# Side-chain replacements in a minibinder against a NUDIX hydrolase domain-like protein

The target, a NUDIX hydrolase domain-like protein from Aspergillaceae: MDTYGNSLDAKGRPIVRTGVNAFVFRPDGTFLMGIRKGSHGAGTWGLPGGHLEFGESLEECVHRELKEETDLEVSNVQFFTVTNDFFTNEKKHYTTNFFTAKVMDSEKEAQIMEPNKCDEWAWFTWEEVMDYYREGEDKENKFKEGPLFLPTASLILQREELHPLGFHLMKSVPKTKFVKE

The starting binder, 64 residues long: MRRLIRELERLVRRFYRRGIMTDEMFDFFMELIEFFRRSPASDKLRRRIRALIRMLERAERRAA

This is the structural model for those sequences.
Amino acid sequence: MDTYGNSLDAKGRPIVRTGVNAFVFRPDGTFLMGIRKGSHGAGTWGLPGGHLEFGESLEECVHRELKEETDLEVSNVQFFTVTNDFFTNEKKHYTTNFFTAKVMDSEKEAQIMEPNKCDEWAWFTWEEVMDYYREGEDKENKFKEGPLFLPTASLILQREELHPLGFHLMKSVPKTKFVKE
Amino acid sequence: MRRLIRELERLVRRFYRRGIMTDEMFDFFMELIEFFRRSPASDKLRRRIRALIRMLERAERRAA
């Protein structure tokens, strides 16, 4: 393991890790984001998610991470896209697999089940995220000046015009760029 | 806002009839449309509805 906590390959090179992020929708079309803590991207707003573990599917990872982090259960878990993300300051490299899902109980609040990893959960529209990313606009101070998590920014940059509610309908070839902080 | 909601619903139902949209996606969009119907009209909601319409129209052109 290197000084940044990366596992190493047989030649001593840091390995690339697999992550998942999920757009977890309520019936009003809002989705969950939280302020990250204690790891790469600390202090940024990101989608709930985490690392793929040995022996689980990507969908199982989505269910597990949501339950562990928020106590929410979801249905209709569907693959969305993938980004290739290098965290220059933390020296970590992920492929981030994005999914969409629907909360099973829309009246249940997301809980901070892992307070060492997340400070706050809040619900956003895609338009709010796009206004903040493109214009710095945050009239209701929902983002509290916190930047977007790198994979979320990568998604916007690489998948322009893609709305998370309609991603399967867009039949476009994903563009993948190496995105750095 | 009623006209935009009707336009969105027509598109969603057309996608479903053409087999482009799964049962689960259709059900979700119909729930979302009902949320829009119950909501007071606002510029924020109109903007959200227009974005969904544009997304579906773009997808429809690519599917043709």

The site has a largely nonpolar patch formed by target L165, G166, L169 and M170. Around it lie the target's P27–D28 loop and charged residues including K102, E127, D131 and E140. The binder engages this surface mainly through helices 2 and 3.

All structures and binding changes here are computed predictions, not experimental observations. Each variant is built on the incumbent, the best design so far, and compared with it. Replacements are always in the binder.

## 1. F35→P

If the starting design acquires F35→P, which way is binding predicted to move?

Result: Sharply downward. Binder F35, in helix 2, rests against target D28, and with proline there the model finds no reliable bound arrangement. Proline removes both the aromatic ring and a backbone hydrogen-bond donor, so it probably disturbs the helix as well as the contact. The starting design stays.

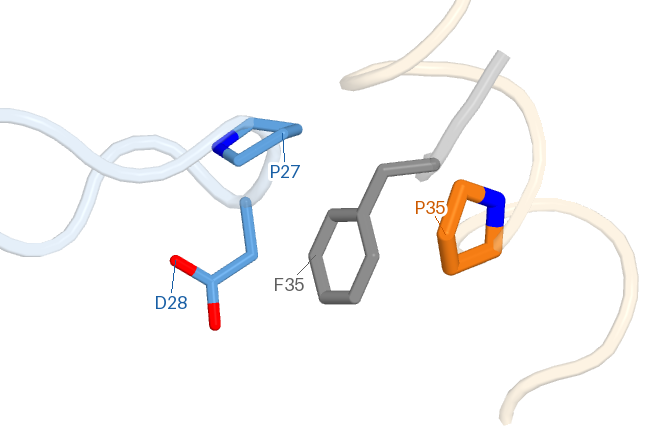
F35→P beside target P27 and D28, with the old side chain gray, the new one orange and target residues blue. Throughout, dashed lines are the polar contacts of just the one model drawn; the discussion ignores those that don't recur across predictions.

## 2. E24→P + A59→V

What does E24→P + A59→V do to predicted affinity?

Result: It raises it, and this variant becomes the incumbent. In binder helix 3, V59 reaches target L169 and M170, where alanine meets only M170. In helix 2, P24 largely gives up glutamate's contact with target N76, while binder F28 gains target P27. Fuller coverage of the nonpolar patch is a plausible cause, but neither replacement can be credited alone.

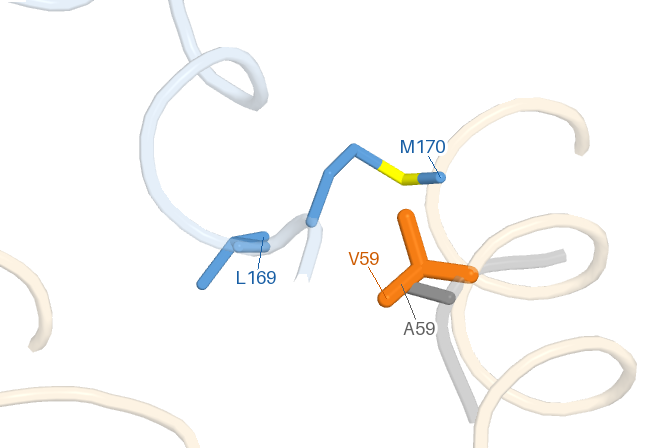
A59→V with target L169 and M170.

## 3. R62→A

Is the R62→A variant predicted to bind more tightly than the incumbent?

Result: Yes, and the replacement is carried forward. Binder R62, late in helix 3, forms a salt bridge with target E161 and lies against M170. Alanine only grazes M170, while binder M55 picks up target L162. Removing a long side chain may let the helix settle differently, though the contacts alone do not explain the gain.

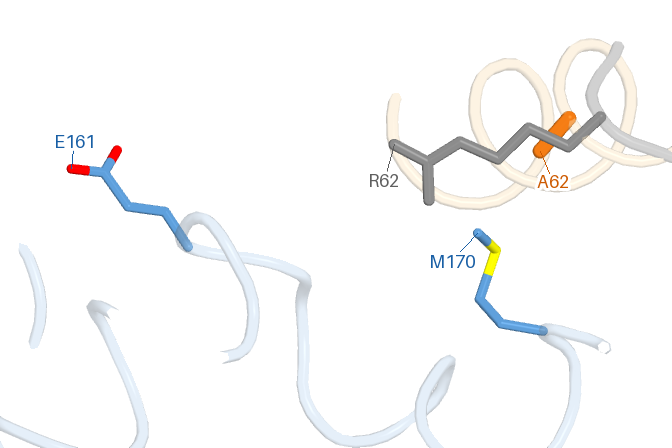
R62→A with target E161 and M170.

## 4. I20→M + R47→G

Would I20→M + R47→G be a gain or a loss for modelled binding?

Result: Neither, so the incumbent stays. At binder loop position 20, either residue just brushes target L169. In helix 3, glycine gives up R47's salt bridge to target D131 and most of its contact with E127. Binder R48 and M55 also lose some packing, but new links may compensate: binder K44 pairs with target E128, and binder R58 hydrogen-bonds to the backbone of target R159.

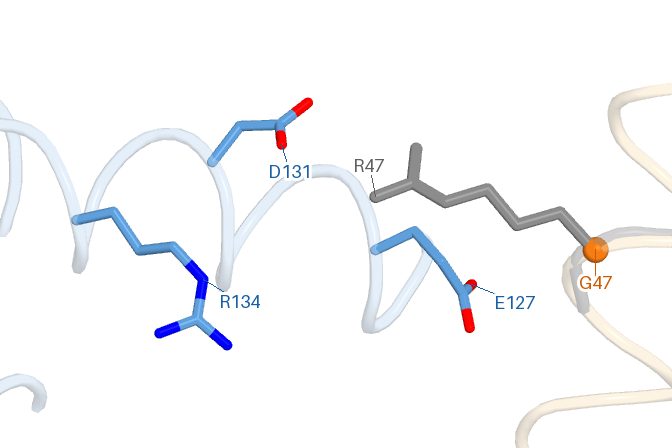
R47→G with target E127, D131 and R134.

## 5. V59→M

Suppose the incumbent takes on V59→M. Where does computed binding go?

Result: Steeply downward, and valine is kept. Methionine touches target G166 and L169 instead of L169 and M170. Binder I20 gains packing on target L169, but binder M25, F28 and M55 lose target L169, P27 and L162, respectively. The longer, flexible chain seems to fit less well than compact valine.

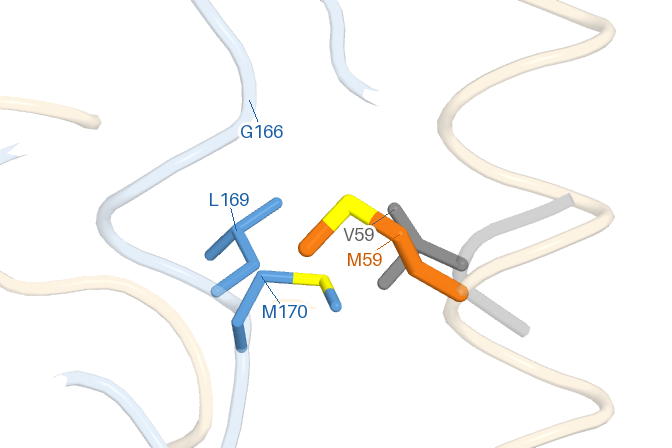
V59→M with target G166, L169 and M170.

## 6. I20→M

What does I20→M alone do to expected affinity?

Result: Nothing meaningful, and it is not adopted. Isoleucine and methionine both make only glancing contact with target L169, which suggests that this loop position is peripheral enough to accept either nonpolar shape.

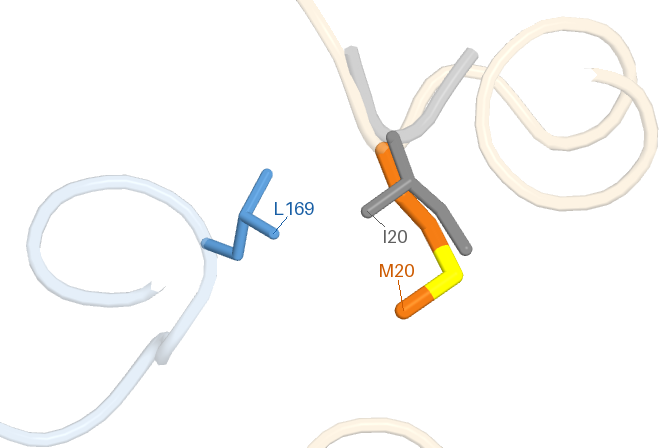
I20→M with target L169.

## 7. V59→Y

Does the V59→Y variant bind more tightly than the incumbent in the model?

Result: No; predicted binding is weaker, so valine remains. Tyrosine still meets target L169 and M170, but binder M21 loses target L169 and binder M55 loses target L162. The bulky ring may hold its own contacts at its neighbours' expense. Size cannot be the whole explanation, since the smaller methionine fares worse.

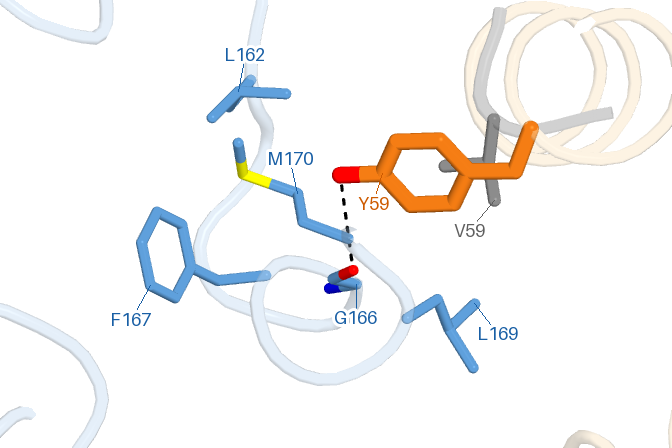
V59→Y with target L162, G166, F167, L169 and M170.

## 8. M21→S

Is M21→S a predicted gain or loss for binding?

Result: A large loss, and the variant is dropped. Binder M21, in the loop before helix 2, lies against target L169, which serine hardly reaches. Binder F28, R47 and M55 each lose a contact too. A short polar side chain is a poor partner for leucine, and methionine probably helps seat the wider interface.

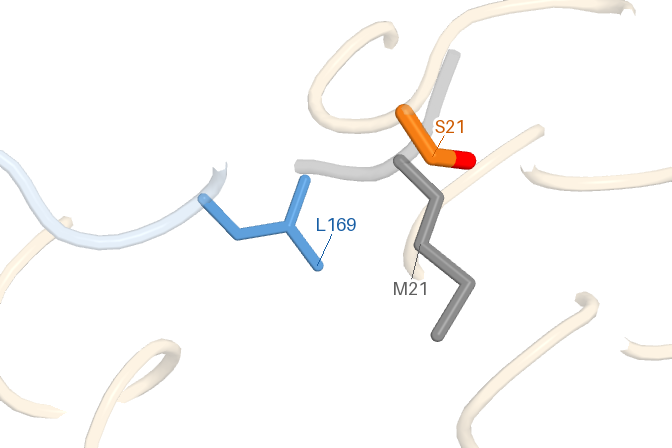
M21→S with target L169.

## 9. R48→T

If R48→T enters the incumbent, which way should binding move?

Result: Downward, by prediction, so arginine stays. From helix 3, binder R48 hydrogen-bonds to the backbone of target D28 and lies along T125 and E127. Threonine only skims these residues, and the contacts of binder helix 2 rearrange around the target's P27–D28 loop. Arginine's reach likely matters for delivering a donor to that backbone.

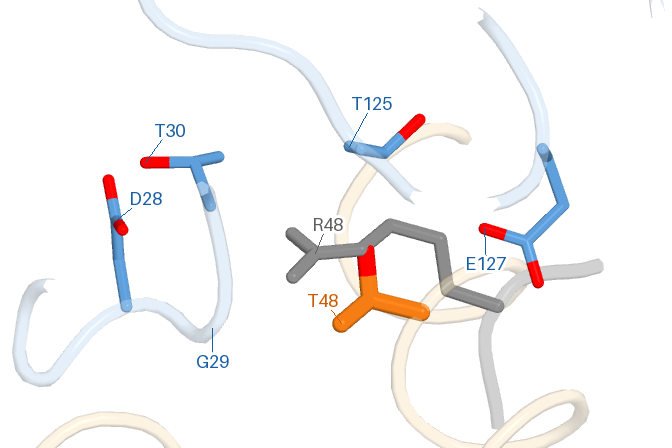
R48→T with target D28, G29, T30, T125 and E127.

## 10. E31→Y

How does E31→Y affect computed affinity?

Result: It lowers it greatly, and the incumbent stands. Binder E31, in helix 2, sits against target P27 and forms a salt bridge with K102. The variant cannot be placed on the target with confidence, so its contacts are unknown. Losing the negative charge opposite the lysine is a reasonable explanation.

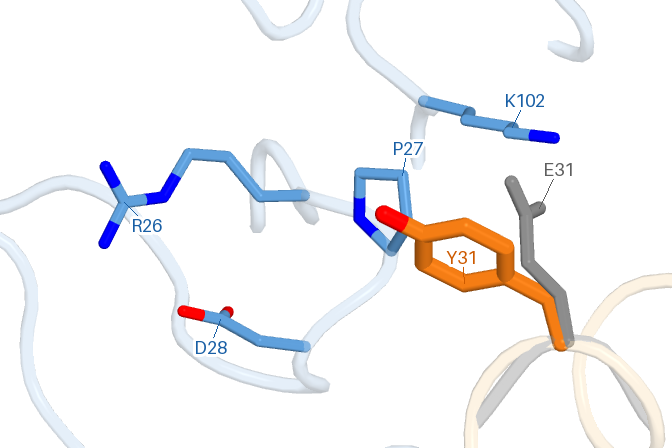
E31→Y, laid onto the earlier design's pose, with target R26, P27, D28 and K102.

## 11. R47→F

Is the R47→F variant expected to hold the target more tightly than the incumbent?

Result: No, predicted binding is essentially unchanged, and arginine is retained. Phenylalanine keeps the contact with target E127 but cannot form the salt bridge to D131, and binder R48 loses its packing on target E127. The bridge appears to contribute little, as is common for charge pairs exposed to water.

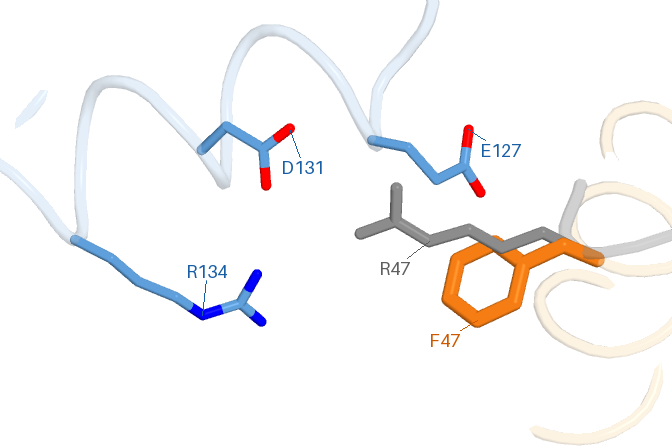
R47→F with target E127, D131 and R134.

## 12. R47→Q

Would R47→Q count as a gain or a loss in predicted binding?

Result: Neither one, and the incumbent is unchanged. Glutamine also rests on target E127 without the D131 salt bridge, while binder I20 makes closer contact with target L169. With aromatic and neutral polar residues both tolerated, binder position 47 seems not to need a charge.

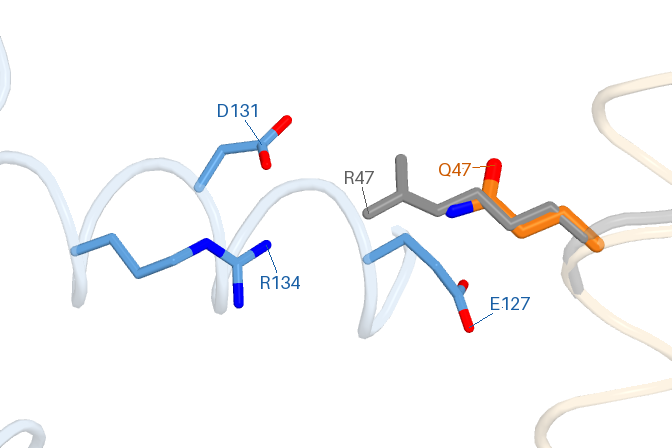
R47→Q with target E127, D131 and R134.

## 13. M25→L

Imagine the incumbent with M25→L. In which direction does modelled binding shift?

Result: Upward, making this the new incumbent. Binder M25, in helix 2, touches target H168 and L169. Leucine keeps only L169, and binder M55 loses target L162, so the contacts do not account for the improvement. Leucine favors helices and is less flexible than methionine, which may make it cheaper to fix against the nonpolar patch.

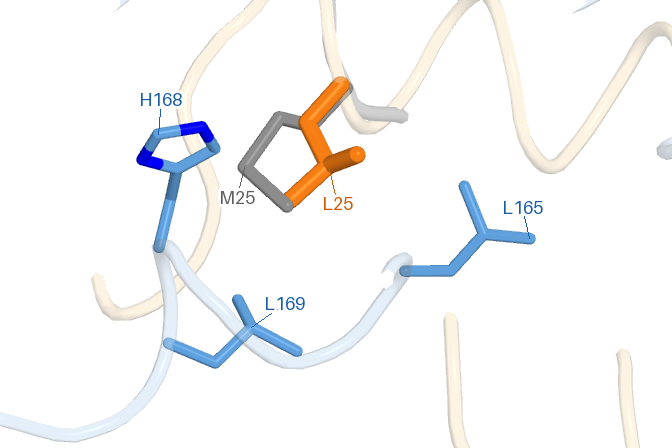
M25→L with target L165, H168 and L169.

## 14. E31→K

What does E31→K do to the binder's predicted affinity?

Result: It lowers it severely, and glutamate is kept. The replacement puts a positive charge where binder E31 pairs with target K102 and touches P27. No trustworthy bound structure emerges, but trading attraction for repulsion between two lysines is a likely cause.

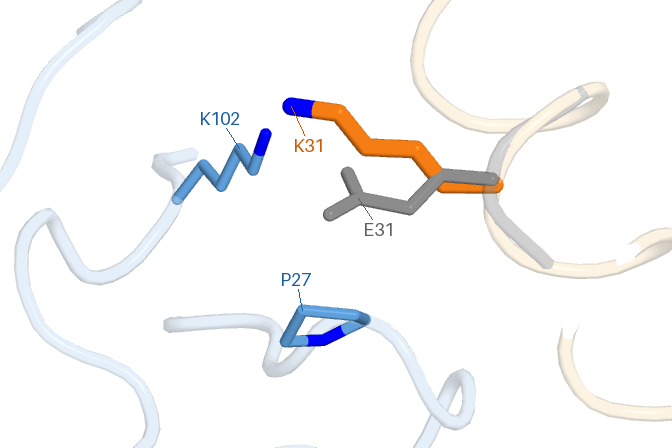
E31→K, laid onto the earlier design's pose, with target P27 and K102.

## 15. E31→L + A51→F

Does E31→L + A51→F give tighter computed binding than the incumbent has?

Result: No; it is far weaker, and neither replacement is kept. Leucine cannot reproduce glutamate's salt bridge with target K102. Phenylalanine adds bulk in helix 3, where binder A51 lies at the edge of contact with target E127. The variant's placement is too uncertain to read, and either change could be responsible.

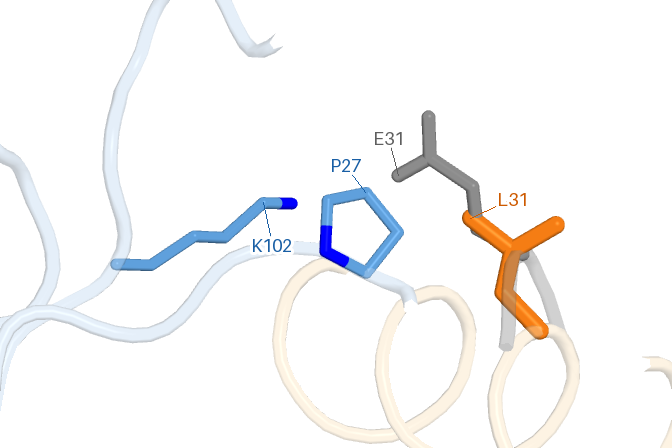
E31→L with target P27 and K102.

## 16. E31→Y

With L25 now in the binder, would E31→Y be a predicted gain or loss?

Result: A large loss again, so E31 stays. This time there is a structure to inspect: tyrosine contacts target R26, P27 and K102 and hydrogen-bonds to the backbone of V103. Binder P24, L25 and L32 gain contacts, but binder F28 loses target R26 and P27, and binder L32 loses target D28. The new interactions apparently cannot repay the missing salt bridge and displaced packing.

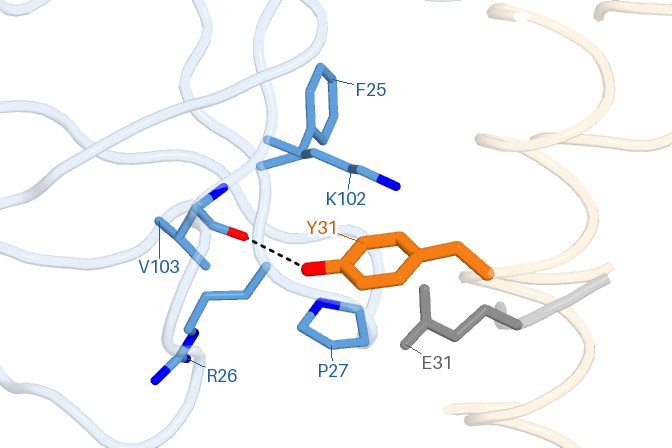
E31→Y with target F25, R26, P27, K102 and V103.

## 17. F29→L

If the incumbent acquires F29→L, where is binding expected to move?

Result: Probably nowhere, and the replacement is not adopted. Binder F29, in helix 2, leans on target L165, which leucine scarcely reaches, while binder L32 gains target G29. Either the ring adds little or the new contact offsets its loss.

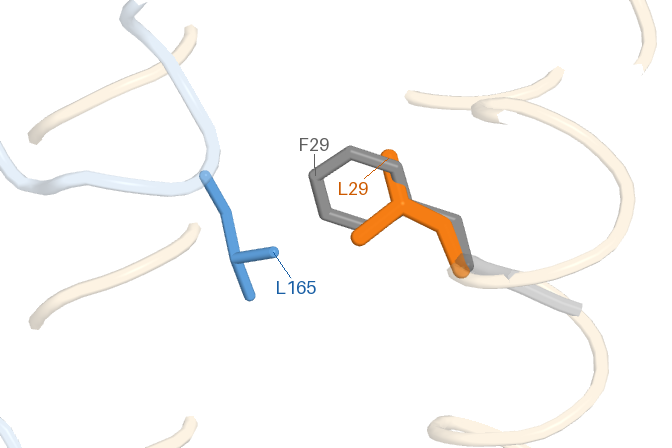
F29→L with target L165.

## The resulting design

The best design is variant 13, which carries E24→P + M25→L + A59→V + R62→A and is predicted to bind far better than the start.

Its sequence: MRRLIRELERLVRRFYRRGIMTDPLFDFFMELIEFFRRSPASDKLRRRIRALIRMLERVERAAA

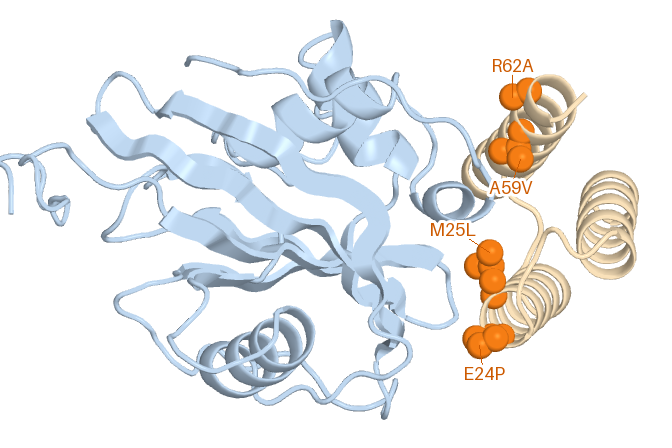
The whole final complex, with the target pale blue, the binder pale orange and side chains that differ from the start as orange spheres.

## What this target wants from a binder

The predictions favor well-fitted nonpolar side chains around target L169 and M170: methionine at binder position 21, leucine at 25 and compact valine at 59. They also favor alanine over arginine at 62. Proline at 24 is accommodated, though its separate effect is unknown. Binder F15, F28, L52 and M55 add further packing but are untested.

Among polar contacts, the predictions favor glutamate at binder position 31, opposite target K102, and arginine at 48, reaching the backbone of target D28. Salt bridges are not equally valuable, since those at binder positions 47 and 62 can go without a predicted penalty. Binder positions 20 and 29 tolerate the nonpolar alternatives tried.

The changes to avoid in the binder are removing or reversing the charge at 31, placing a short polar residue at 21 or 48, putting a long or bulky side chain at 59, and introducing proline into helix 2 at 35.